Biochemist: An arginine beside the N-terminal methionine marks this site on D-aminoacyl-tRNA deacylase from Smittium.

The target reads: MRAVVQKVKYACVKVDSKIVGEINNGICALIGFSNEDTEKDSEYMVKRLLNLKLFNSSKGEKTTVSEMGYEVLCVSQFTLFGKTVKGNKPDFHDSMKTETAKTMYKDFLTRLGEAYDHSKIKDGEFGAMMEVDISTDGPLTLQLDSRKIEYL

The starting minibinder reads: PEFTQTEEYGGVTIVVTLRDGGITVLVYDGDRYIRFRIRYDRPRALTRELLELLLQLLLFLNRLRDD

Predicted structure:
């Protein structure tokens, strides 16, 4: 599971010119799934998003989005559902992956709300054509990967 | 000044437009799209943020498609 994380002062998602998700201070996370992702990848990403020390408290201490009481706007990557991988020759895995990714995204949002606060978690519309407006809070942009890292 | 760059990776087209005070990123595959409009609070970092954002989006999309 991968995320691109942007610290924001404001962000929203519009579908058909209507706001479907909106936050003020917090993070905007673009979420993408790989065909090998499981609930463990969702749990990892939830913990990473909520435990990154991206903010400064009023005392200048590094803090998290949850400690600040800030919001999280999640945006699904629509290209994941329009894309097939030529893995195996009857693409049953790709069909299952498409439906699984929708279920995993909803499960991810649920887990994120349970770990933090459901009222602080906003999203767009899965697979919709979206317009995402972002007002950044500094230049900070992070790329997160639940599998990448130390095992290459 | 305005700057536009188009990149194609794994059947996805990314169009990035740098304009005074902000970036527009259009990500599309056929007739499906997401458009990002990003306004930075620090104009002097704008070019770096554009390149970093573009690279991160391209790597993110490309790696998922090429796995």
């Amino acid at each position: 599971m991968r995320a691109v994380v942007q610290k924001v002062k404001y962000a929203c998602v519009k579908v058909d010119s209507k706001i479907v998700g909106e936050i003020n201070n917090g993070i905007c996370a673009l979420i993408g799934f790989s065909n090998e992702d499981t609930e463990k990848d969702s749990e990892y990403m939830v913990k990473r998003l909520l435990n990154l020390k991206l903010f400064n408290s009023s005392k200048g201490e590094k803090t998290t989005v949850s400690e600040m009481g800030y919001e999280v706007l999640c945006v699904s990557q629509f290209t994941l559902f329009g894309k097939t991988v030529k893995g195996n020759k009857p693409d049953f895995h790709d069909s299952m992956k498409t439906e699984t990714a929708k279920t995993m995204y909803k499960d991810f949002l649920t887990r994120l709300g349970e770990a933090y606060d459901h009222s602080k978690i906003k999203d767009g519309e899965f697979g919709a054509m979206m317009e995402v407006d972002i007002s950044t809070d500094g230049p900070l942009t992070l790329q997160l990967d639940s599998r990448k890292i130390e095992y290459l | 000044p305005e700057f536009t760059q188009t990149e194609e990776y794994g059947g996805v087209t990314i169009v990035v437009t740098l304009r005074d005070g902000g970036i527009t990123v259009l990500v599309y595959d056929g007739d499906r799209y997401i458009r990002f409009r990003i306004r930075y609070d620090r104009p002097r970092a704008l070019t770096r943020e554009l390149l970093e954002l573009l690279l991160q989006l391209l790597l993110f999309l490309n790696r998922l498609r090429d796995d």

How do they meet?

Structural biologist: All structures and binding effects here are a model's predictions, with no assay behind them. The binder's fourth strand pairs with target M130 to T136, and its helix lies over target R2 and V4. Each trial mutates the parent sequence, the best design so far.

Biochemist: Do R32L and R63Q leave binding intact?

Structural biologist: No, they are predicted to impair it. Q63 gains a hydrogen bond to target Q143, but leucine cannot make R32's bond to the target G127 backbone, and it trades target F78 for M129.

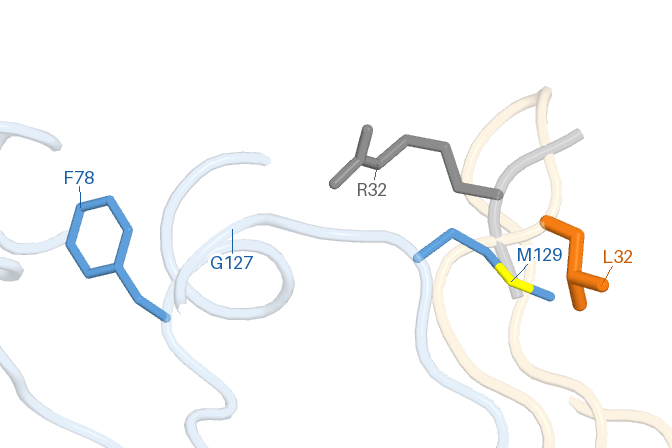
R32L near target F78, G127 and M129, with the old side chain gray, the new one orange and target residues blue. Dashes in these pictures mark polar contacts in a single prediction; the description keeps to bonds found in a majority of the models.

Biochemist: What happens with D41S and R63Q?

Structural biologist: Predicted binding decreases. S41 keeps the hydrogen bonds to target T136 and G138 but loses the salt bridge to target K9. Q63 leans on target R2 and may share the blame.

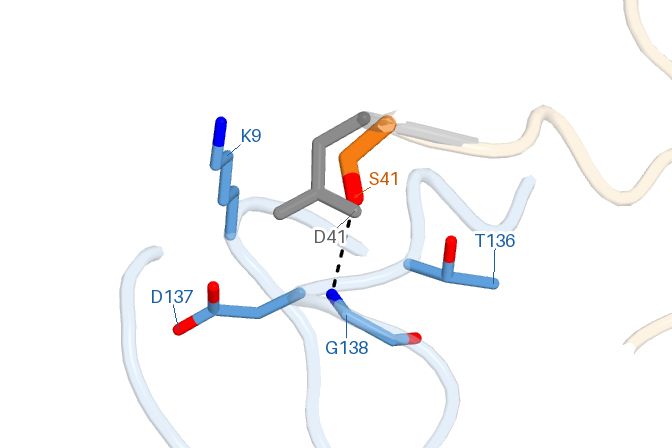
D41S with target K9, T136, D137 and G138.

Biochemist: Is the I34L, L64Y variant a stronger or weaker candidate?

Structural biologist: Far weaker, it seems, with no reliable binding arrangement predicted. I34 rests against target F78 and M130, and L64 against target R2 and G32 to S34. Tyrosine may be too bulky there.

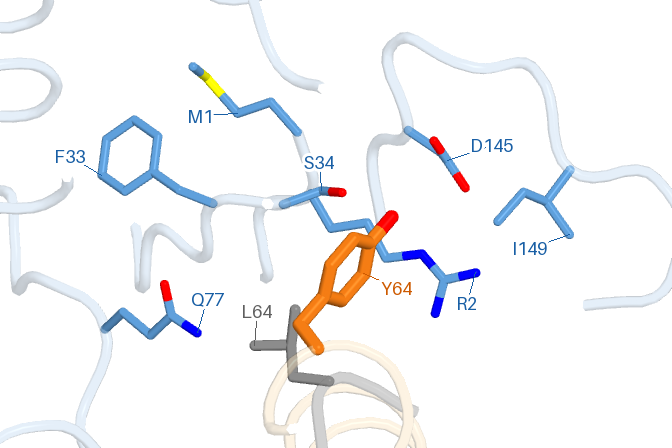
L64Y with target R2, F33 and S34.

Biochemist: Do V12L, D41E and F60R reduce affinity?

Structural biologist: Yes, predicted affinity falls, and the binder moves. L12 lies clear of the target, and E41 keeps only the bridge to target K9. Where F60 covers target R2 to V4, arginine brings positive charge near target R2 and K148, probably a repulsive swap.

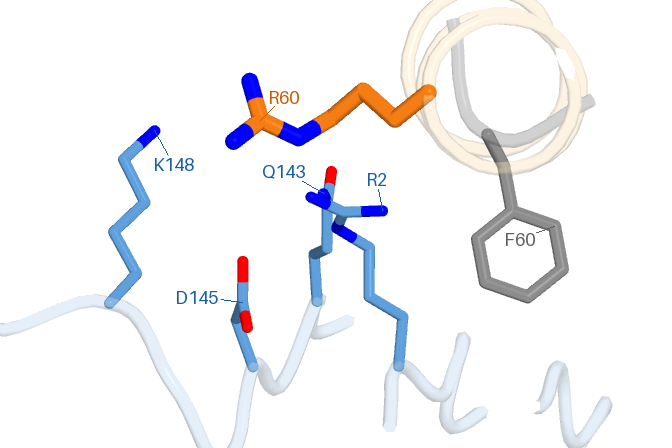
F60R with target R2, Q143, D145 and K148, the old binder overlaid on the new pose.

Biochemist: Does the Y33R, E49Y, L64E variant hold on as well as before?

Structural biologist: No, far less well in the prediction, which finds no dependable placement. E49 has no lasting contact to lose, but Y33 against target M129 and L64 near target F33 both become charged, which may spoil their packing.

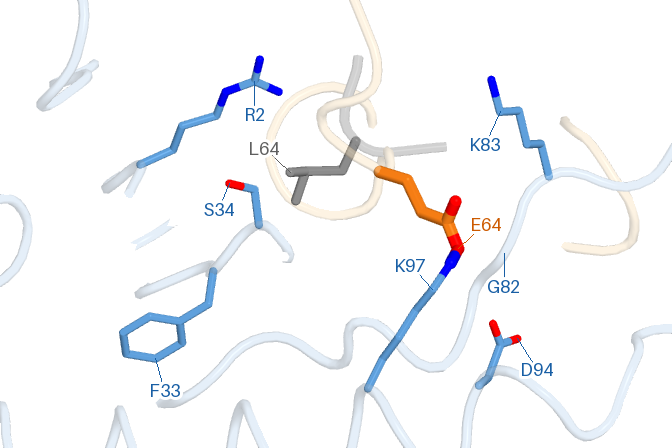
L64E with target R2, F33, S34 and K83.

Biochemist: Does binding survive Y33W and L64A?

Structural biologist: Yes, the prediction is essentially unchanged. W33 spans target M129 and E131, while A64 only grazes target R2. Either leucine is dispensable or tryptophan compensates. The parent sequence stays.

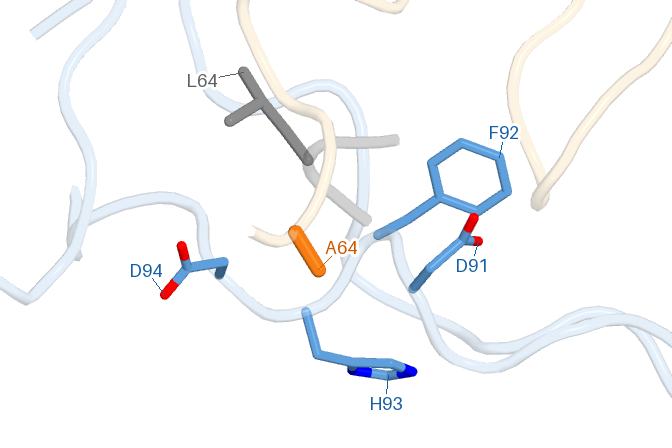
L64A with target D91 to D94, the old binder overlaid on the new pose.

Biochemist: Suppose we introduce R32V and R39H.

Structural biologist: Predicted binding drops sharply, and the binder is displaced. V32 loses target F78 and G127. H39, on the pairing strand, keeps its backbone pairing with target I134 and T136 but loses a further bond to T136.

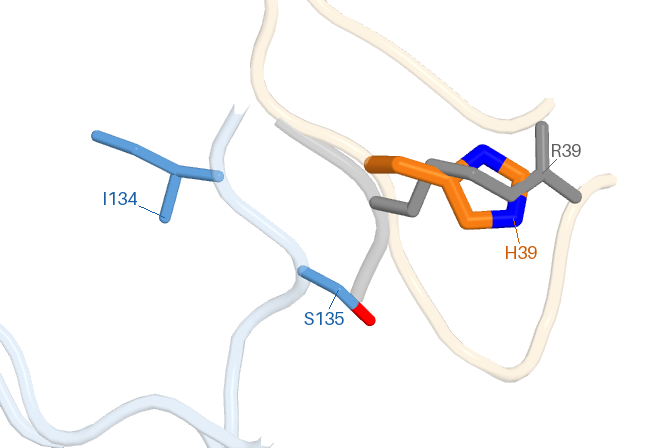
R39H with target I134 and S135.

Biochemist: Would D31E, R42N and A45E make a stronger or weaker candidate?

Structural biologist: Stronger, the model suggests, so this becomes the parent sequence. All are loop mutations. Position 31 still just brushes target M129 and 42 stays free, while the longer E45 reaches target P139. That may help, though no mutation is tested alone.

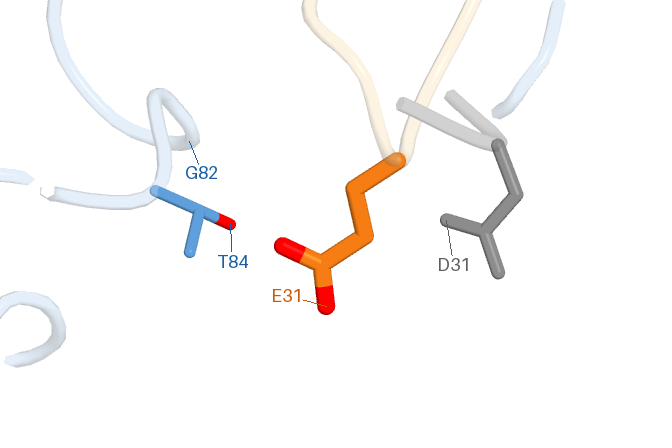
D31E with target G82 and T84.

Biochemist: Do L46A and N62V lower affinity?

Structural biologist: No, predicted affinity rises, and both carry forward. Loop position 46 has no lasting contact either way, and helix position 62 loses its hydrogen bond to target T79. Binder L54 gains target T141, but the contacts don't really explain the improvement.

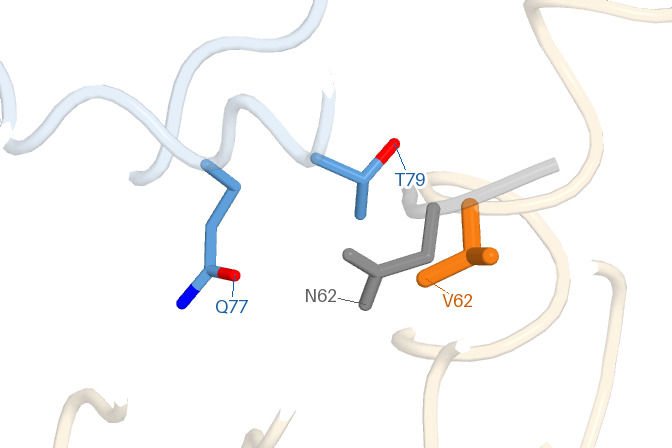
N62V with target Q77 and T79.

Biochemist: Does the L57Y, R63W variant hold on as well?

Structural biologist: Yes, about equally in the model, so neither is kept. On the helix, Y57 retains leucine's contacts with target V4, T141 and Q143 and adds L142. W63 loses arginine's faint touch on target R2.

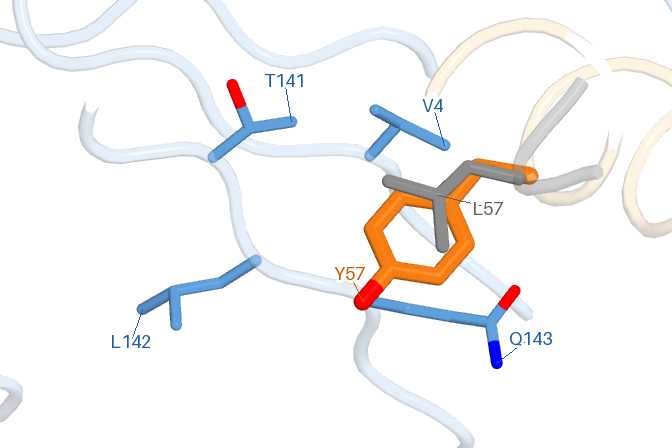
L57Y with target V4, T141, L142 and Q143.

Biochemist: Do R32M, D41W and R65L leave binding intact?

Structural biologist: No, predicted binding suffers badly as the binder repositions. M32 adds target L80, and L65 loses a slight contact there. W41 still lies against target K9 but cannot form aspartate's salt bridge.

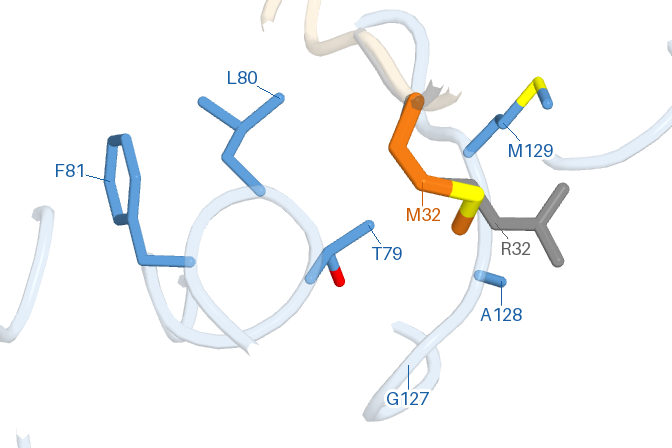
R32M with target L80, F81 and M129.

Biochemist: What follows from R32Y, D41H and F60Y?

Structural biologist: Predicted binding stays put, as does the parent sequence. Y32 spreads from target M129 onto L80, F81 and G127, and Y60's hydroxyl bonds to target D145. These gains may offset H41 losing the bridge to target K9.

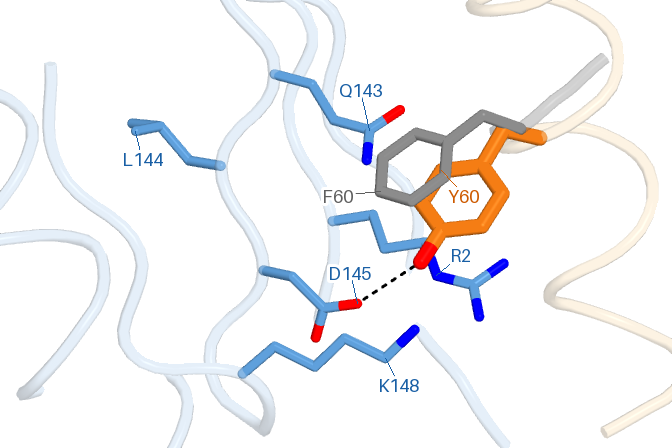
F60Y with target R2, Q143 and D145.

Biochemist: Is V12Q, I34F, F36S a stronger or weaker candidate?

Structural biologist: Much weaker by prediction, and it docks differently. Q12 makes no lasting contact, and F34 leaves target M130 for L80 to G82. Serine gives up F36's contacts with target L30, V75 and V132, probably leaving that hydrophobic patch unfilled.

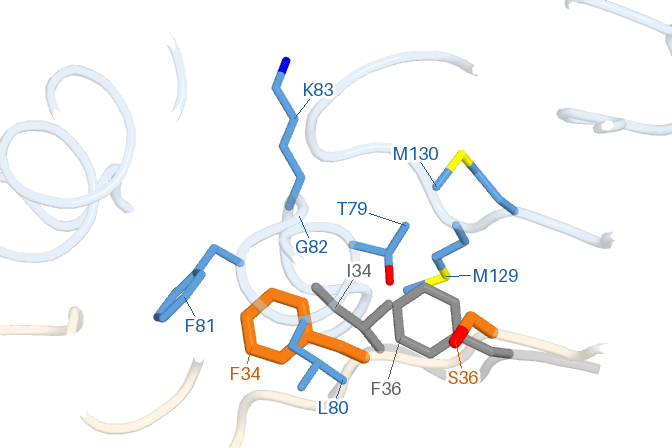
I34F and F36S with target L80, F81, G82 and M130, the old binder overlaid on the new pose.

Biochemist: Do L57Y and D67Q reduce affinity?

Structural biologist: No, predicted affinity increases, and both join the parent sequence. Y57 again adds target L142. At the binder's tail, Q67 exchanges a salt bridge to target R2 for a backbone hydrogen bond with target N35. Since L57Y gives no gain alongside R63W, its companion seems to matter.

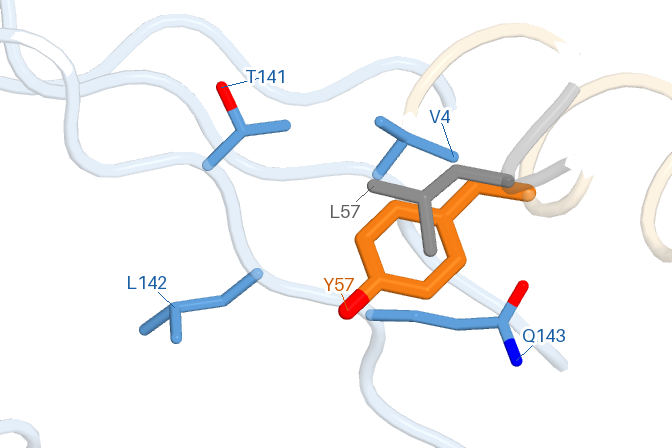
L57Y with target V4, T141, L142 and Q143.

Biochemist: Does the I34P, R63W variant grip as well as before?

Structural biologist: No, its modelled grip is far poorer. W63 finds no partner, P34 loses target M130, and the binder slips, breaking R35's salt bridge to target E131. Proline lacks a backbone NH and may distort the strand.

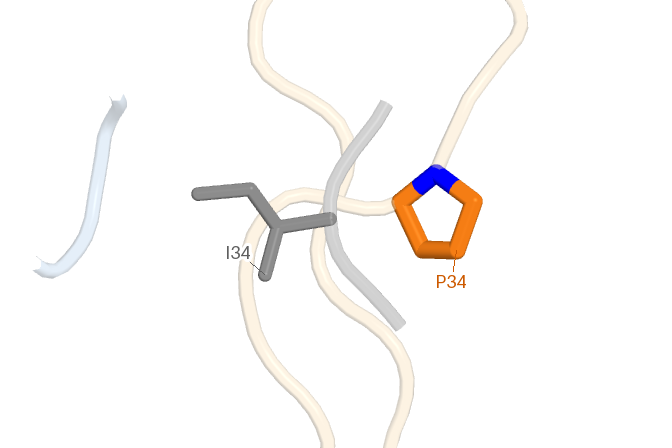
I34P, with the old binder overlaid on the new pose and no target residue close enough to draw.

Biochemist: Is binding preserved with Y33F and R63W?

Structural biologist: No, it is predicted to be greatly impaired. F33 keeps target M129 but lacks the hydroxyl that bonds to target E131. W63 now presses against target R2, G32 and F33, and the binder sits differently.

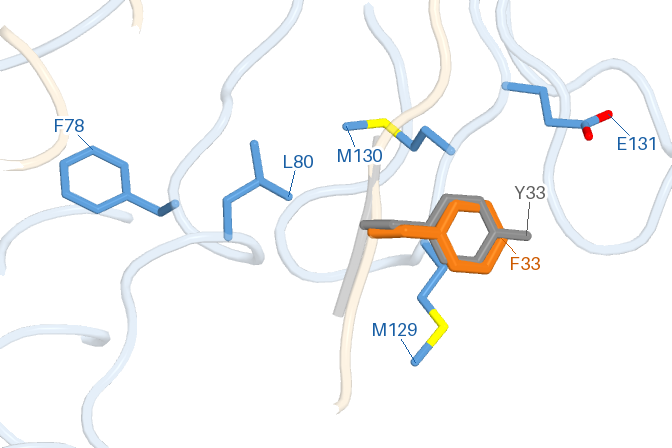
Y33F with target M129, M130 and E131.

Biochemist: And if we introduce Q56A, L59A and R63W?

Structural biologist: Predicted binding falls steeply. None of these helix positions has a lasting contact in the parent sequence. Now both alanines skim target Q143, W63 meets target R2, G32 and F33, and the displaced binder's E45 loses target G138 and P139.

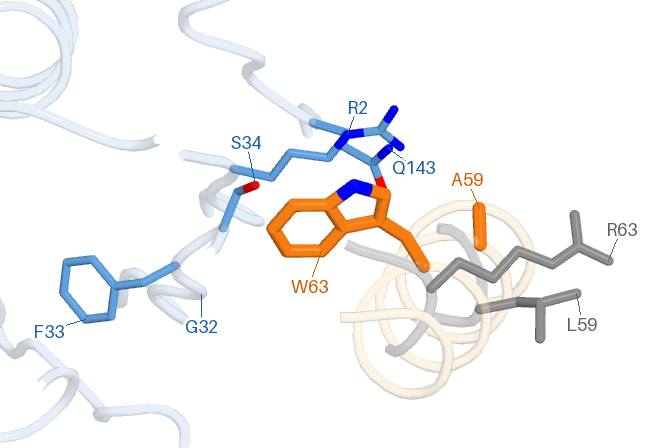
R63W and L59A with target R2, G32, F33 and Q143.

Biochemist: Are L59A and R63W alone stronger or weaker than the parent sequence?

Structural biologist: Far weaker, the model says, so the drop doesn't require Q56A. A59 skims target Q143, W63 lies against target M1, R2, G32 and F33, and binder Y40 loses target T136 and P139. Tryptophan may lever the binder aside, though it is tolerated earlier, when paired with L57Y and making no contact.

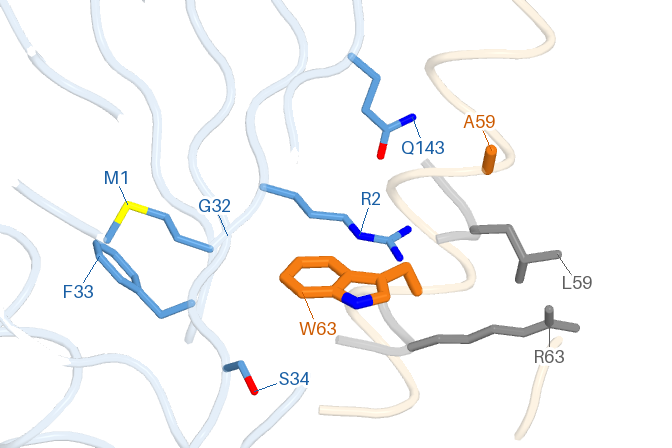
R63W and L59A with target M1, R2, G32, F33 and Q143.

Biochemist: Do G10N, Y40N and L61D cost affinity?

Structural biologist: Yes, a great deal in the prediction, and the binder moves. N10 gains only glancing contact with target D91 and F92. N40 hydrogen-bonds to target T136 but loses P139. D61 forms a salt bridge to target R2 but abandons leucine's contacts with target L30, G32 and Q77. The polar gains apparently cannot replace that packing.

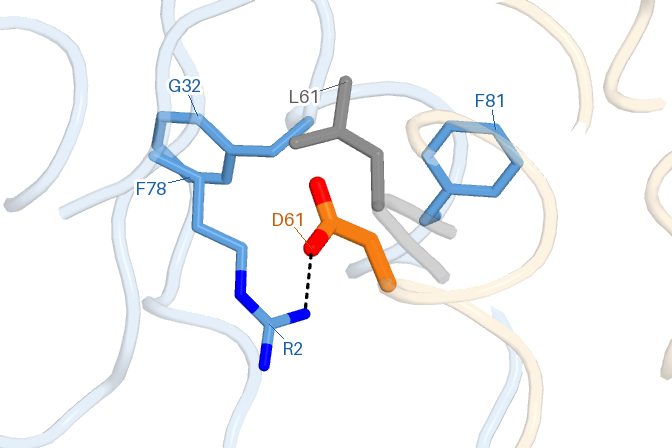
L61D with target R2, G32, F78 and F81, the old binder overlaid on the new pose.

Biochemist: Which design comes out best?

Structural biologist: The one carrying D31E, R42N, A45E, L46A, L57Y, N62V and D67Q. Its interface is confidently modelled, and its predicted binding is far better than the start's.

It reads: PEFTQTEEYGGVTIVVTLRDGGITVLVYDGERYIRFRIRYDNPREATRELLELLLQYLLFLVRLRDQ

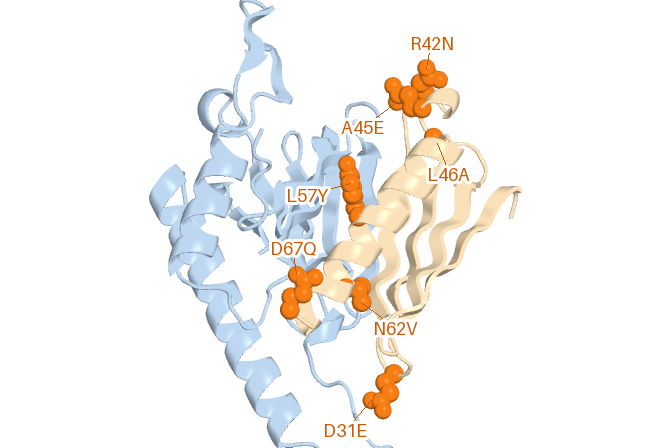
The final complex, with the target pale blue, the binder pale orange and side chains differing from the start as orange spheres.

Biochemist: So what does this target want?

Structural biologist: The predictions favor a strand paired with target M130 to T136 through the backbones of binder R35, R37 and R39, with R35 and R37 bridging to target E131 and D133. Hydrophobic I34, F36 and I38 cover target M130, L30, V132 and I134, and an aromatic at 33 lies on target M129. In the following loop, Y40 and E45 meet target P139, and D41 pairs with target K9, though that bridge appears tradable.

On the helix, they favor tyrosine at 57 over target V4 and T141 to Q143, an aromatic at 60, and leucines at 61 and 64 around target R2 and G32, followed by Q67 reaching target N35.

With the caveat that mutations come in groups, they argue against replacing I34 or shrinking F36, a positive charge at 60, tryptophan at 63, acids at 61 or 64, and tyrosine at 64.